Scientist: How does this 74-residue minibinder sit on its target, a bacterial methylated-DNA--protein-cysteine methyltransferase?

Target: MNEMHLLDLPSPVGIIEIAGNAESVHSILFTDRNEPQHLLAAETPEPLKQCAQQLDEYFKGERTDFDLPLYSIGTPFQQEVWQALMEVEYAKTASYKDIAVAIGRDKAVRAVGSANSKNKLTIVVPCHRVIGSNGTLTGYAGTLERKEWLLAHERAVNEQSKLI

Starting design: MTKEEREELIYEMVKVAREYYREFSERFPIEEREKIYKNYQPEYMALRRELLEEKITIEEFKERLKKLVEKYLQ

In silico complex, binder last:
């Protein structure tokens, strides 16, 4: 009942590891694995199955919002940041300063960036939609490339929906 | 390559990759994808890396990805 389970979802950005229990999804994290290790099983909790299905729909371009039971642990400040991330619309972006202003802490831009980087519920809590004036990553670090992929994906889906 | 050129390259890559992801996901429910993705995923990620490192063009990426996908959808 509170036993933690894992489920791997192959995706265009690599293998995604979903973790959670019978009550909620606890994390959605990118991995560097080349093949899934945590397979769907009879005992896989429903929140993880729902998460995998909704992420599958997201990558197909069929889903823009998520409806999942989520669990997060963090400081009150981190939770304020993550809640503000949820307000950044699909295919839109915000700066770290925009988030700091939104939570009433306009001087806390670096701390917002730190909280954003500690988000354990990637994609669903859309940390990829928050961008800086300079990326903090150089070269081909996996996090930067995955952010770029997700932003381009949402742009492409949004632009395709306008072709009528 | 400039920032704008990289963004456009990634945008084109994403459009192609999404269509093949759709084909795989329609063909193979999540519980059946292990065998396909064990071999497909490393080859796809290597091809993606070659594109982003400018070792191949977007046209070469599209052609090689199509052949790769056809191998696994047969």
């Amino acid at each position: 009942m509170n036993e933690m389970h894992l489920l791997d979802l192959p995706s265009p950005v690599g293998i995604i590891e979903i973790a959670g229990n019978a009550e909620s999804v606890h994390s959605i994290l990118f991995t560097d694995r080349n093949e899934p290790q945590h397979l769907l099983a009879a005992e896989t909790p429903e929140p993880l199955k729902q998460c995998a299905q909704q992420l599958d729909e997201y990558f197909k371009g069929e889903r823009t919002d998520f409806d999942l039971p989520l669990y997060s642990i963090g400081t009150p400040f981190q939770q304020e940041v993550w809640q503000a991330l949820m307000e950044v619309e699909y295919a839109k972006t915000a700066s770290y300063k925009d988030i700091a202003v939104a939570i009433g802490r306009d001087k806390a831009v670096r701390a917002v960036g730190s909280a954003n980087s500690k988000n354990k519920l990637t994609i669903v809590v859309p940390c990829h939609r928050v961008i800086g004036s300079n990326g903090t990553l150089t070269g081909y670090a996996g996090t930067l490339e995955r952010k770029e992929w997700l932003l381009a994906h949402e742009r492409a889906v949004n632009e395709q929906s306008k072709l009528i | 390559m400039t920032k704008e050129e990289r963004e456009e390259l990634i945008y084109e890559m994403v459009k192609v990759a999404r269509e093949y992801y759709r084909e795989f996901s329609e063909r193979f429910p999540i519980e059946e994808r292990e065998k396909i993705y064990k071999n497909y995923q490393p080859e796809y990620m290597a091809l993606r890396r070659e594109l982003l490192e400018e070792k191949i063009t977007i046209e070469e990426f599209k052609e090689r990805l199509k052949k790769l996908v056809e191998k696994y959808l047969q």

Colleague: All structures and binding effects here are computed, not measured. Binder helix 1 lies along the target's E148 to Q160 and reaches D56 and K60. Helix 2 covers the target's L9 to P12 and the loop around N34.

Scientist: How would you characterise the impact of the binder mutations E8D, I10L and R18N on the bound state?

Colleague: It is predicted to be destabilised, so the starting design remains the parent. D8 keeps the salt bridge to target R155, and L10 still touches E148. The long R18 lay against target K60, H153 and V157 and hydrogen-bonded to Q160, whereas N18 only bonds to H153. Lost reach may be the cost, though the mutations aren't separated.

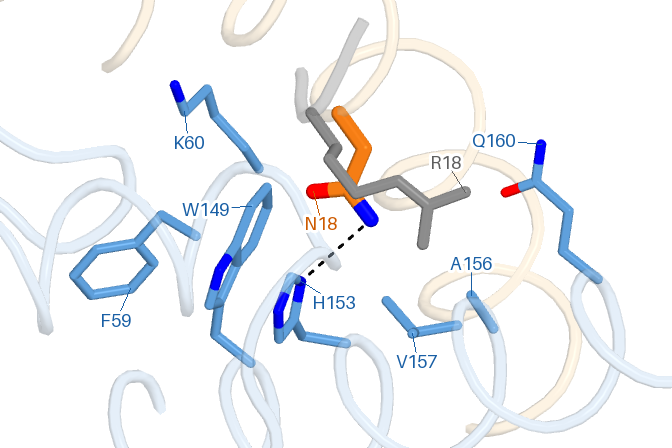
R18N near target K60, H153, V157 and Q160, with the old side chain gray, the new one orange and target residues blue. These views use one predicted model apiece and draw its polar contacts as dashes; the description keeps to bonds found in a majority of the models.

Scientist: Estimate whether V14A improves, impairs or maintains binding.

Colleague: It likely improves it, and this candidate becomes the parent. Alanine touches the same target residues as valine: W149, A152 and H153. Perhaps the smaller side chain lets the helices settle together more comfortably.

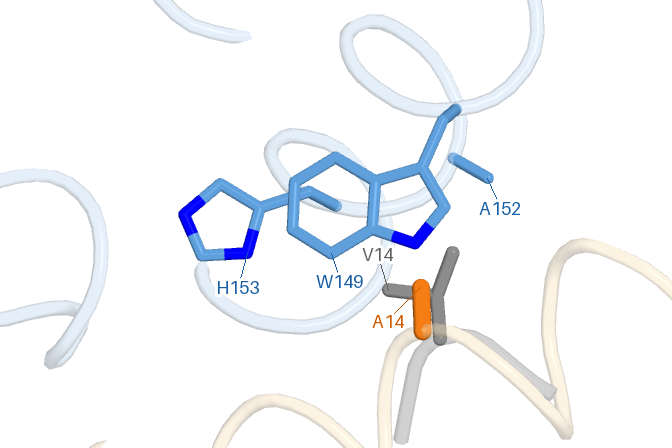
V14A beside target W149, A152 and H153.

Scientist: Would the E7K candidate bind less well than the parent?

Colleague: No, about as well in the prediction, so the parent stays. E7 only grazes target R155. Lysine puts a like charge nearby, apparently tolerable at the interface's edge.

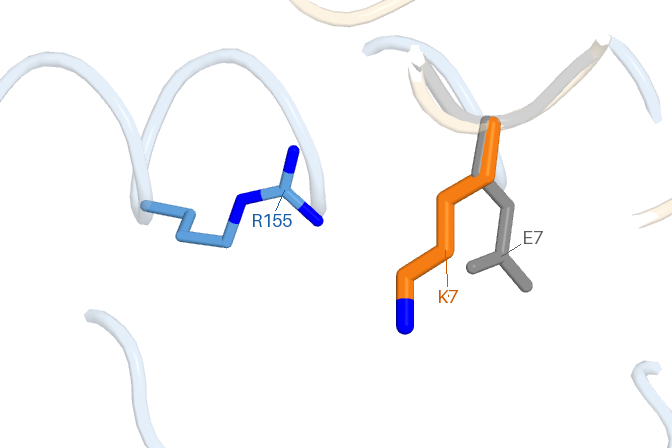
E7K beside target R155.

Scientist: What's your best estimate of whether E34N strengthens, weakens or preserves binding?

Colleague: It weakens it, by this estimate, and is dropped. Asparagine adds target P10 and P36 to glutamate's contact with L39. However, binder I30 shifts from target A52 to L40, and binder E31 loses L40. The contacts don't clearly explain the decline.

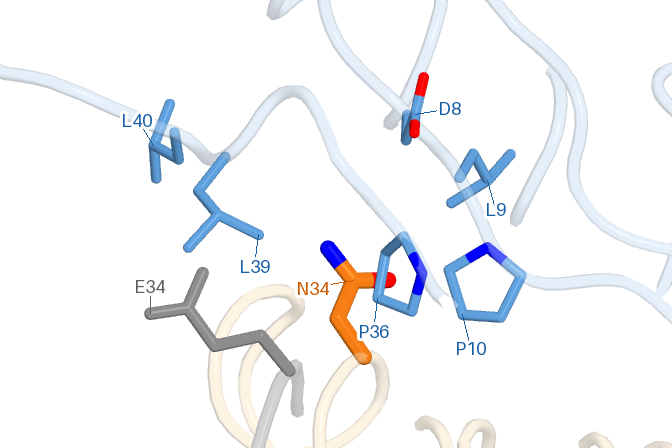
E34N among target P10, P36, L39 and L40.

Scientist: Does K38G improve binding?

Colleague: No, predicted binding gets worse, and lysine stays. It rests against target E35, where glycine makes no lasting contact. Glycine may also loosen helix 2.

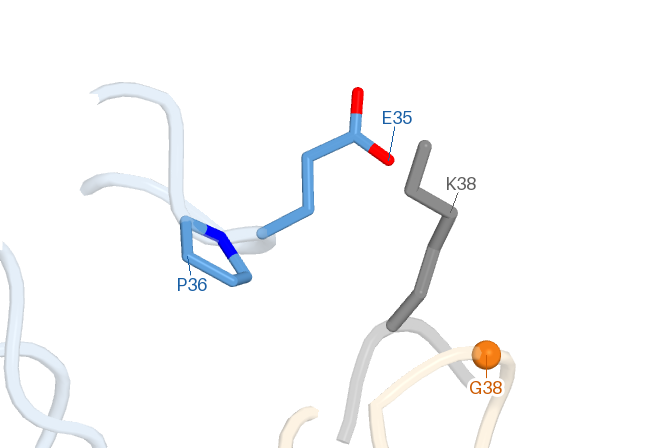
K38G near target E35 and P36.

Scientist: What does E34Y do to the strength of the complex?

Colleague: Nothing notable is predicted, so the parent stands. Tyrosine keeps target L39, adds P10, P36 and L40, and hydrogen-bonds to the backbone of D8 and L40. More contacts need not mean a better design.

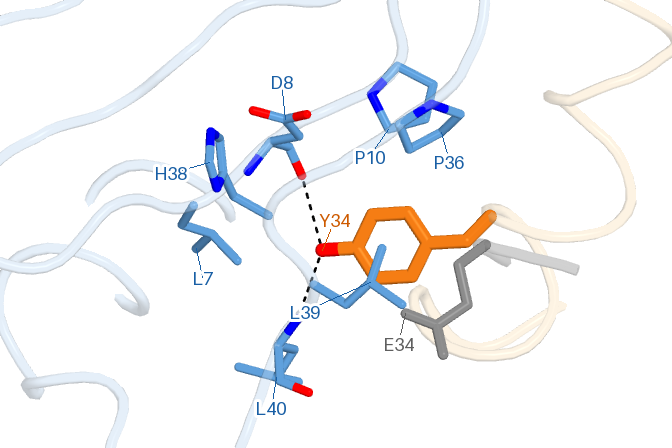
E34Y among target D8, P10, P36, L39 and L40.

Scientist: How does M45I affect the bound state?

Colleague: It destabilises the modelled complex and isn't kept. Methionine reaches target G14, while isoleucine, shorter and branched near the backbone, finds no steady partner. This position seems to need reach.

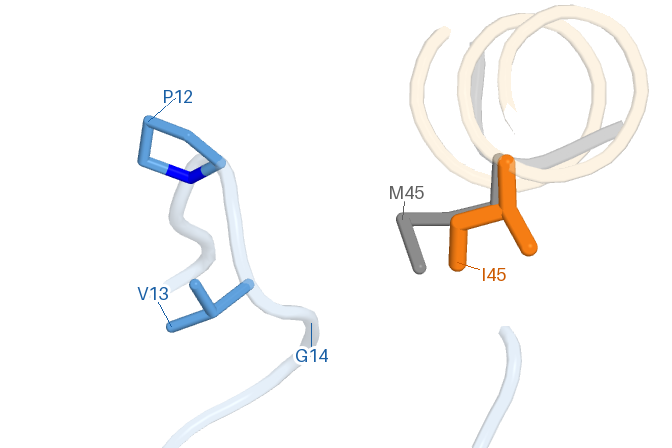
M45I near target P12, V13 and G14.

Scientist: Would you expect A17D, Q41L and M45K together to improve, impair or maintain binding?

Colleague: They likely improve it, and all three enter the parent. On helix 1, A17 hardly met target W149, whereas D17 lies against it and accepts a hydrogen bond. On helix 2, L41 gives up glutamine's bond to the target's S11 backbone, keeps I15 and adds N34. K45 trades target G14 for a hydrogen bond to N34, while binder Y44 loses target P12. No single mutation can be credited.

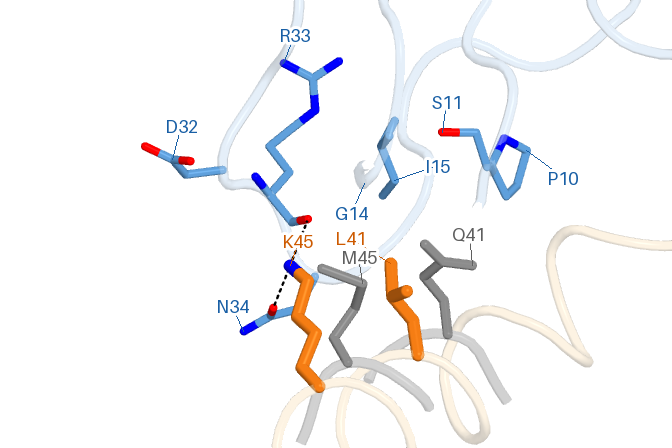
Q41L and M45K near target S11, G14, I15 and N34.

Scientist: Would a candidate with E8T, E31Q and K38Y bind less well than this parent?

Colleague: Yes, less well by prediction, so it is set aside. T8 loses the salt bridge to target R155, and Q31 only brushes L40, which glutamate leaned on. Y38 still touches target E35 but lacks lysine's complementary charge. Any of these could contribute.

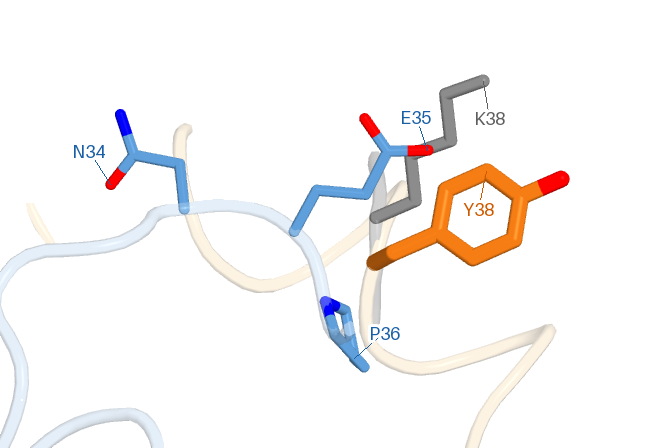
K38Y beside target N34, E35 and P36.

Scientist: Do you estimate that R18G, K45M and R48G strengthen, weaken or preserve binding?

Colleague: They weaken it greatly, by this estimate, and are discarded. No reliable bound arrangement emerges, so the new contacts are unknown. The parent's R18 spans target K60 to Q160, K45 bonds to N34, and R48 bonds to the P12 backbone and pairs with E145. Removing these side chains probably costs anchors on both helices, and the glycines may unsettle the helices themselves.

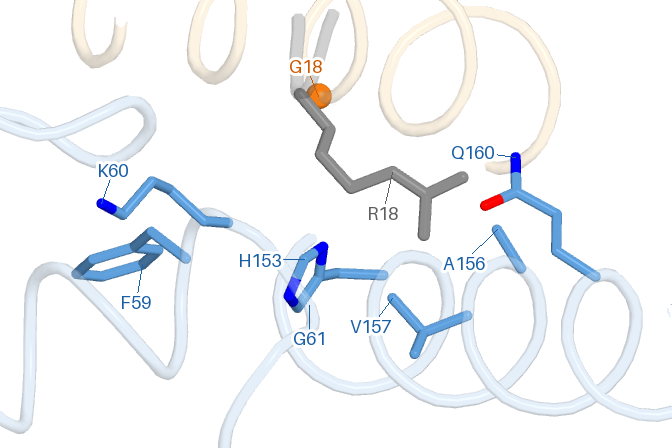
R18G near target K60, H153, V157 and Q160.

Scientist: Do A14V, D17A and R18K improve binding?

Colleague: No, they make predicted binding far worse, and the parent is retained. V14 keeps the same partners, but valine was already the less favored choice there. A17 loses the hydrogen bond and packing with target W149. K18 holds target H153, V157 and Q160 but not K60, and binder K15 loses target A156. How the damage divides is unclear.

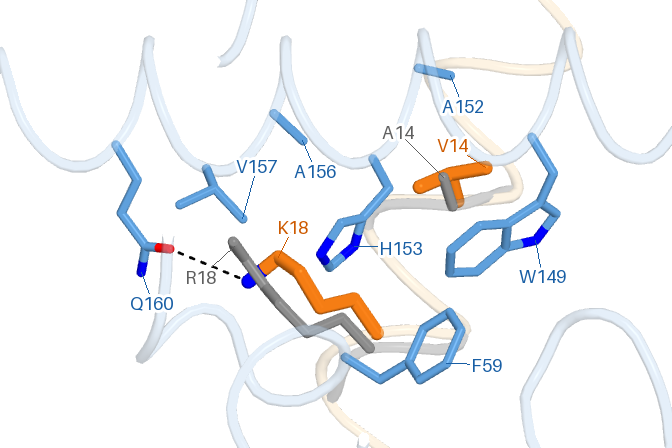
R18K and A14V near target W149, A152, H153, V157 and Q160.

Scientist: What does I10V do to the complex's strength?

Colleague: Nothing notable in the prediction, so isoleucine stays. Both rest on target E148, and binder R49 gains a salt bridge to target E145. One methyl group seems dispensable here.

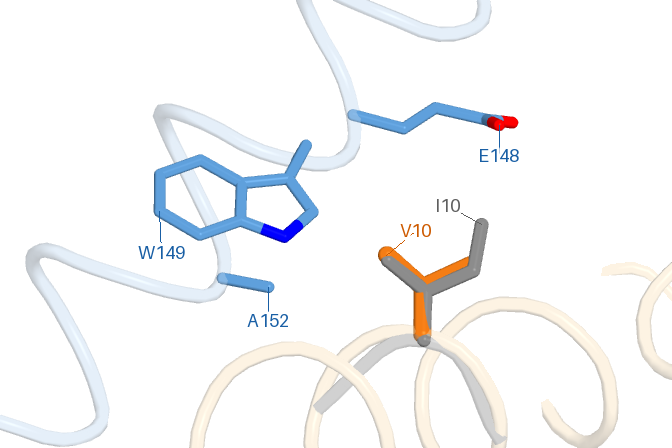
I10V beside target E148, W149 and A152.

Scientist: How would you describe the effect of E26D on the bound state?

Colleague: It is predicted to be essentially unaltered, and the parent stands. E26 sits near the like charge of target E62, while D26 forms a salt bridge with K60. That looks favorable, but the contacts don't explain why no gain follows.

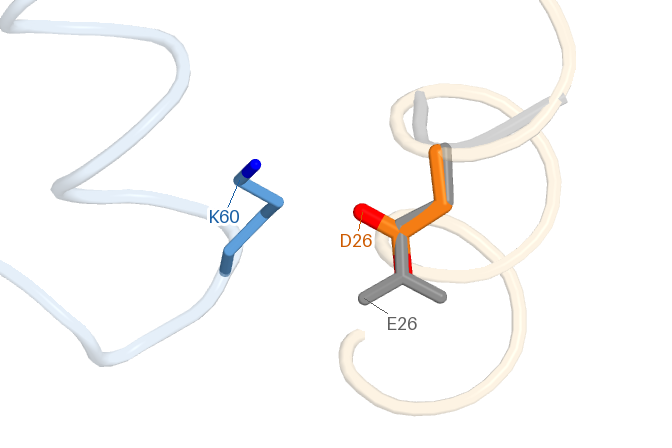
E26D beside target K60.

Scientist: Estimate whether K3R, Y11I and E34I improve, impair or maintain binding.

Colleague: They likely maintain it, and aren't adopted. K3 barely reached target G135, while R3 bonds to its backbone and that of N134. I34 leaves target L39, keeps P36 and adds D8, L9, P10 and I15. I11 keeps target R155 and adds A152, but loses A156 and tyrosine's hydrogen bond to E159. Binder E8 and S25 also lose their contacts. Gains and losses may cancel.

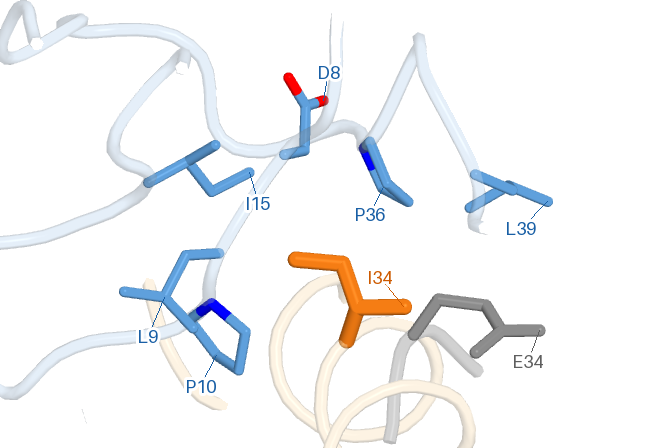
E34I among target D8, L9, P10, I15, P36 and L39.

Scientist: Would the S25A candidate bind less well than the parent?

Colleague: No, it is expected to bind about as well, and serine stays. Alanine loses the hydrogen bond to target D56 but still touches K60. The hydroxyl may be expendable because binder Y21 and R33 also engage D56.

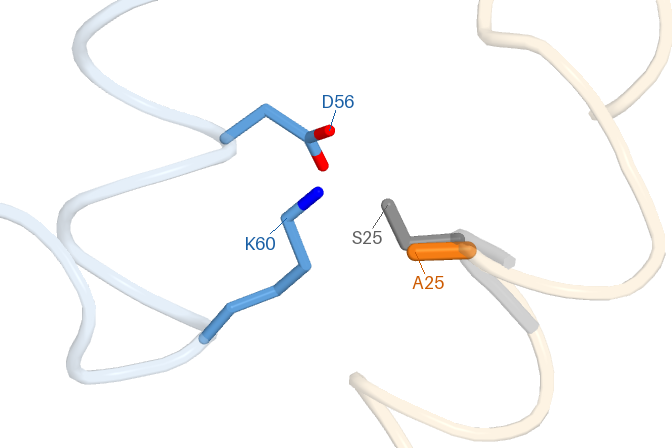
S25A beside target D56 and K60.

Scientist: What's your estimate for K3I, L41Y and R48N: is binding strengthened, weakened or preserved?

Colleague: Weakened, by this estimate, so they are left out. I3 loses a marginal contact with target G135. Y41 bonds to the target's G14 backbone but abandons I15 and N34, and binder K45 loses N34 too. N48 reaches neither of arginine's partners, target P12 and E145. The helix 2 losses are plausible causes, though none is isolated.

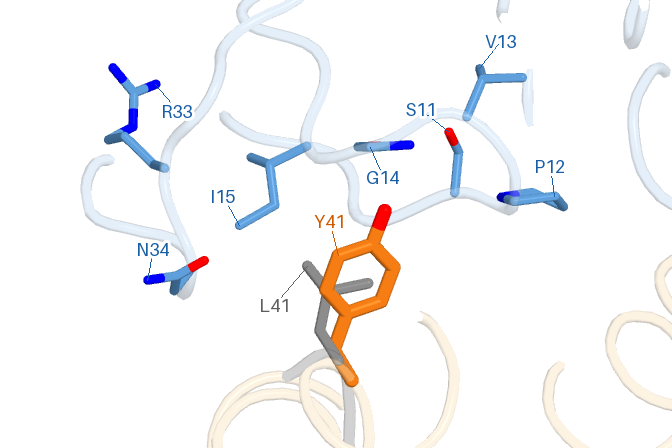
L41Y near target G14, I15 and N34.

Scientist: Which design comes out best overall?

Colleague: The one carrying V14A, A17D, Q41L and M45K. Its predicted binding is far better than the starting design's, and its modelled interface is confident.

Final design: MTKEEREELIYEMAKVDREYYREFSERFPIEEREKIYKNYLPEYKALRRELLEEKITIEEFKERLKKLVEKYLQ

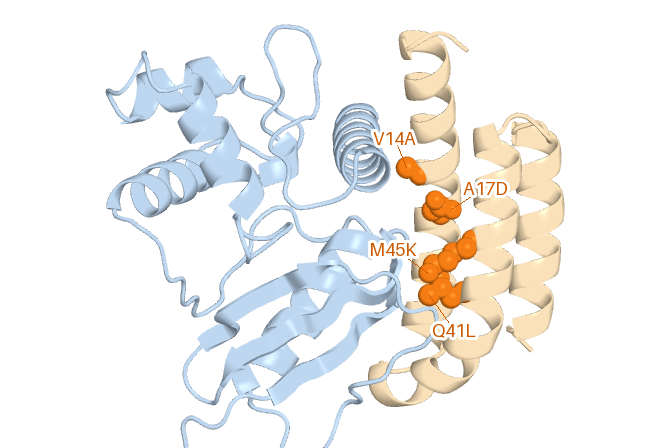
The whole final complex, with the target pale blue, the binder pale orange and side chains that differ from the start as orange spheres.

Scientist: So what does this target want from a binder?

Colleague: On helix 1, the predictions favor a small residue at 14 against target W149, A152 and H153, and a long arginine at 18 reaching K60 and Q160. Binder Y21, never varied, covers target P12, D56 and F59. On helix 2, they favor lysine at 38 beside target E35 and arginine at 48 between P12 and E145. A hydrogen-bond acceptor at 17, leucine at 41 and lysine at 45 are favored as a group. The evidence for 18 and 48 also comes only from combined mutations.

Binder positions 7, 10, 25 and 26 tolerate the single mutations tried, and extra contacts at 34 bring no predicted gain. The predictions argue against valine at 14, asparagine at 34, isoleucine at 45, and glycine or other short replacements for the long basic side chains.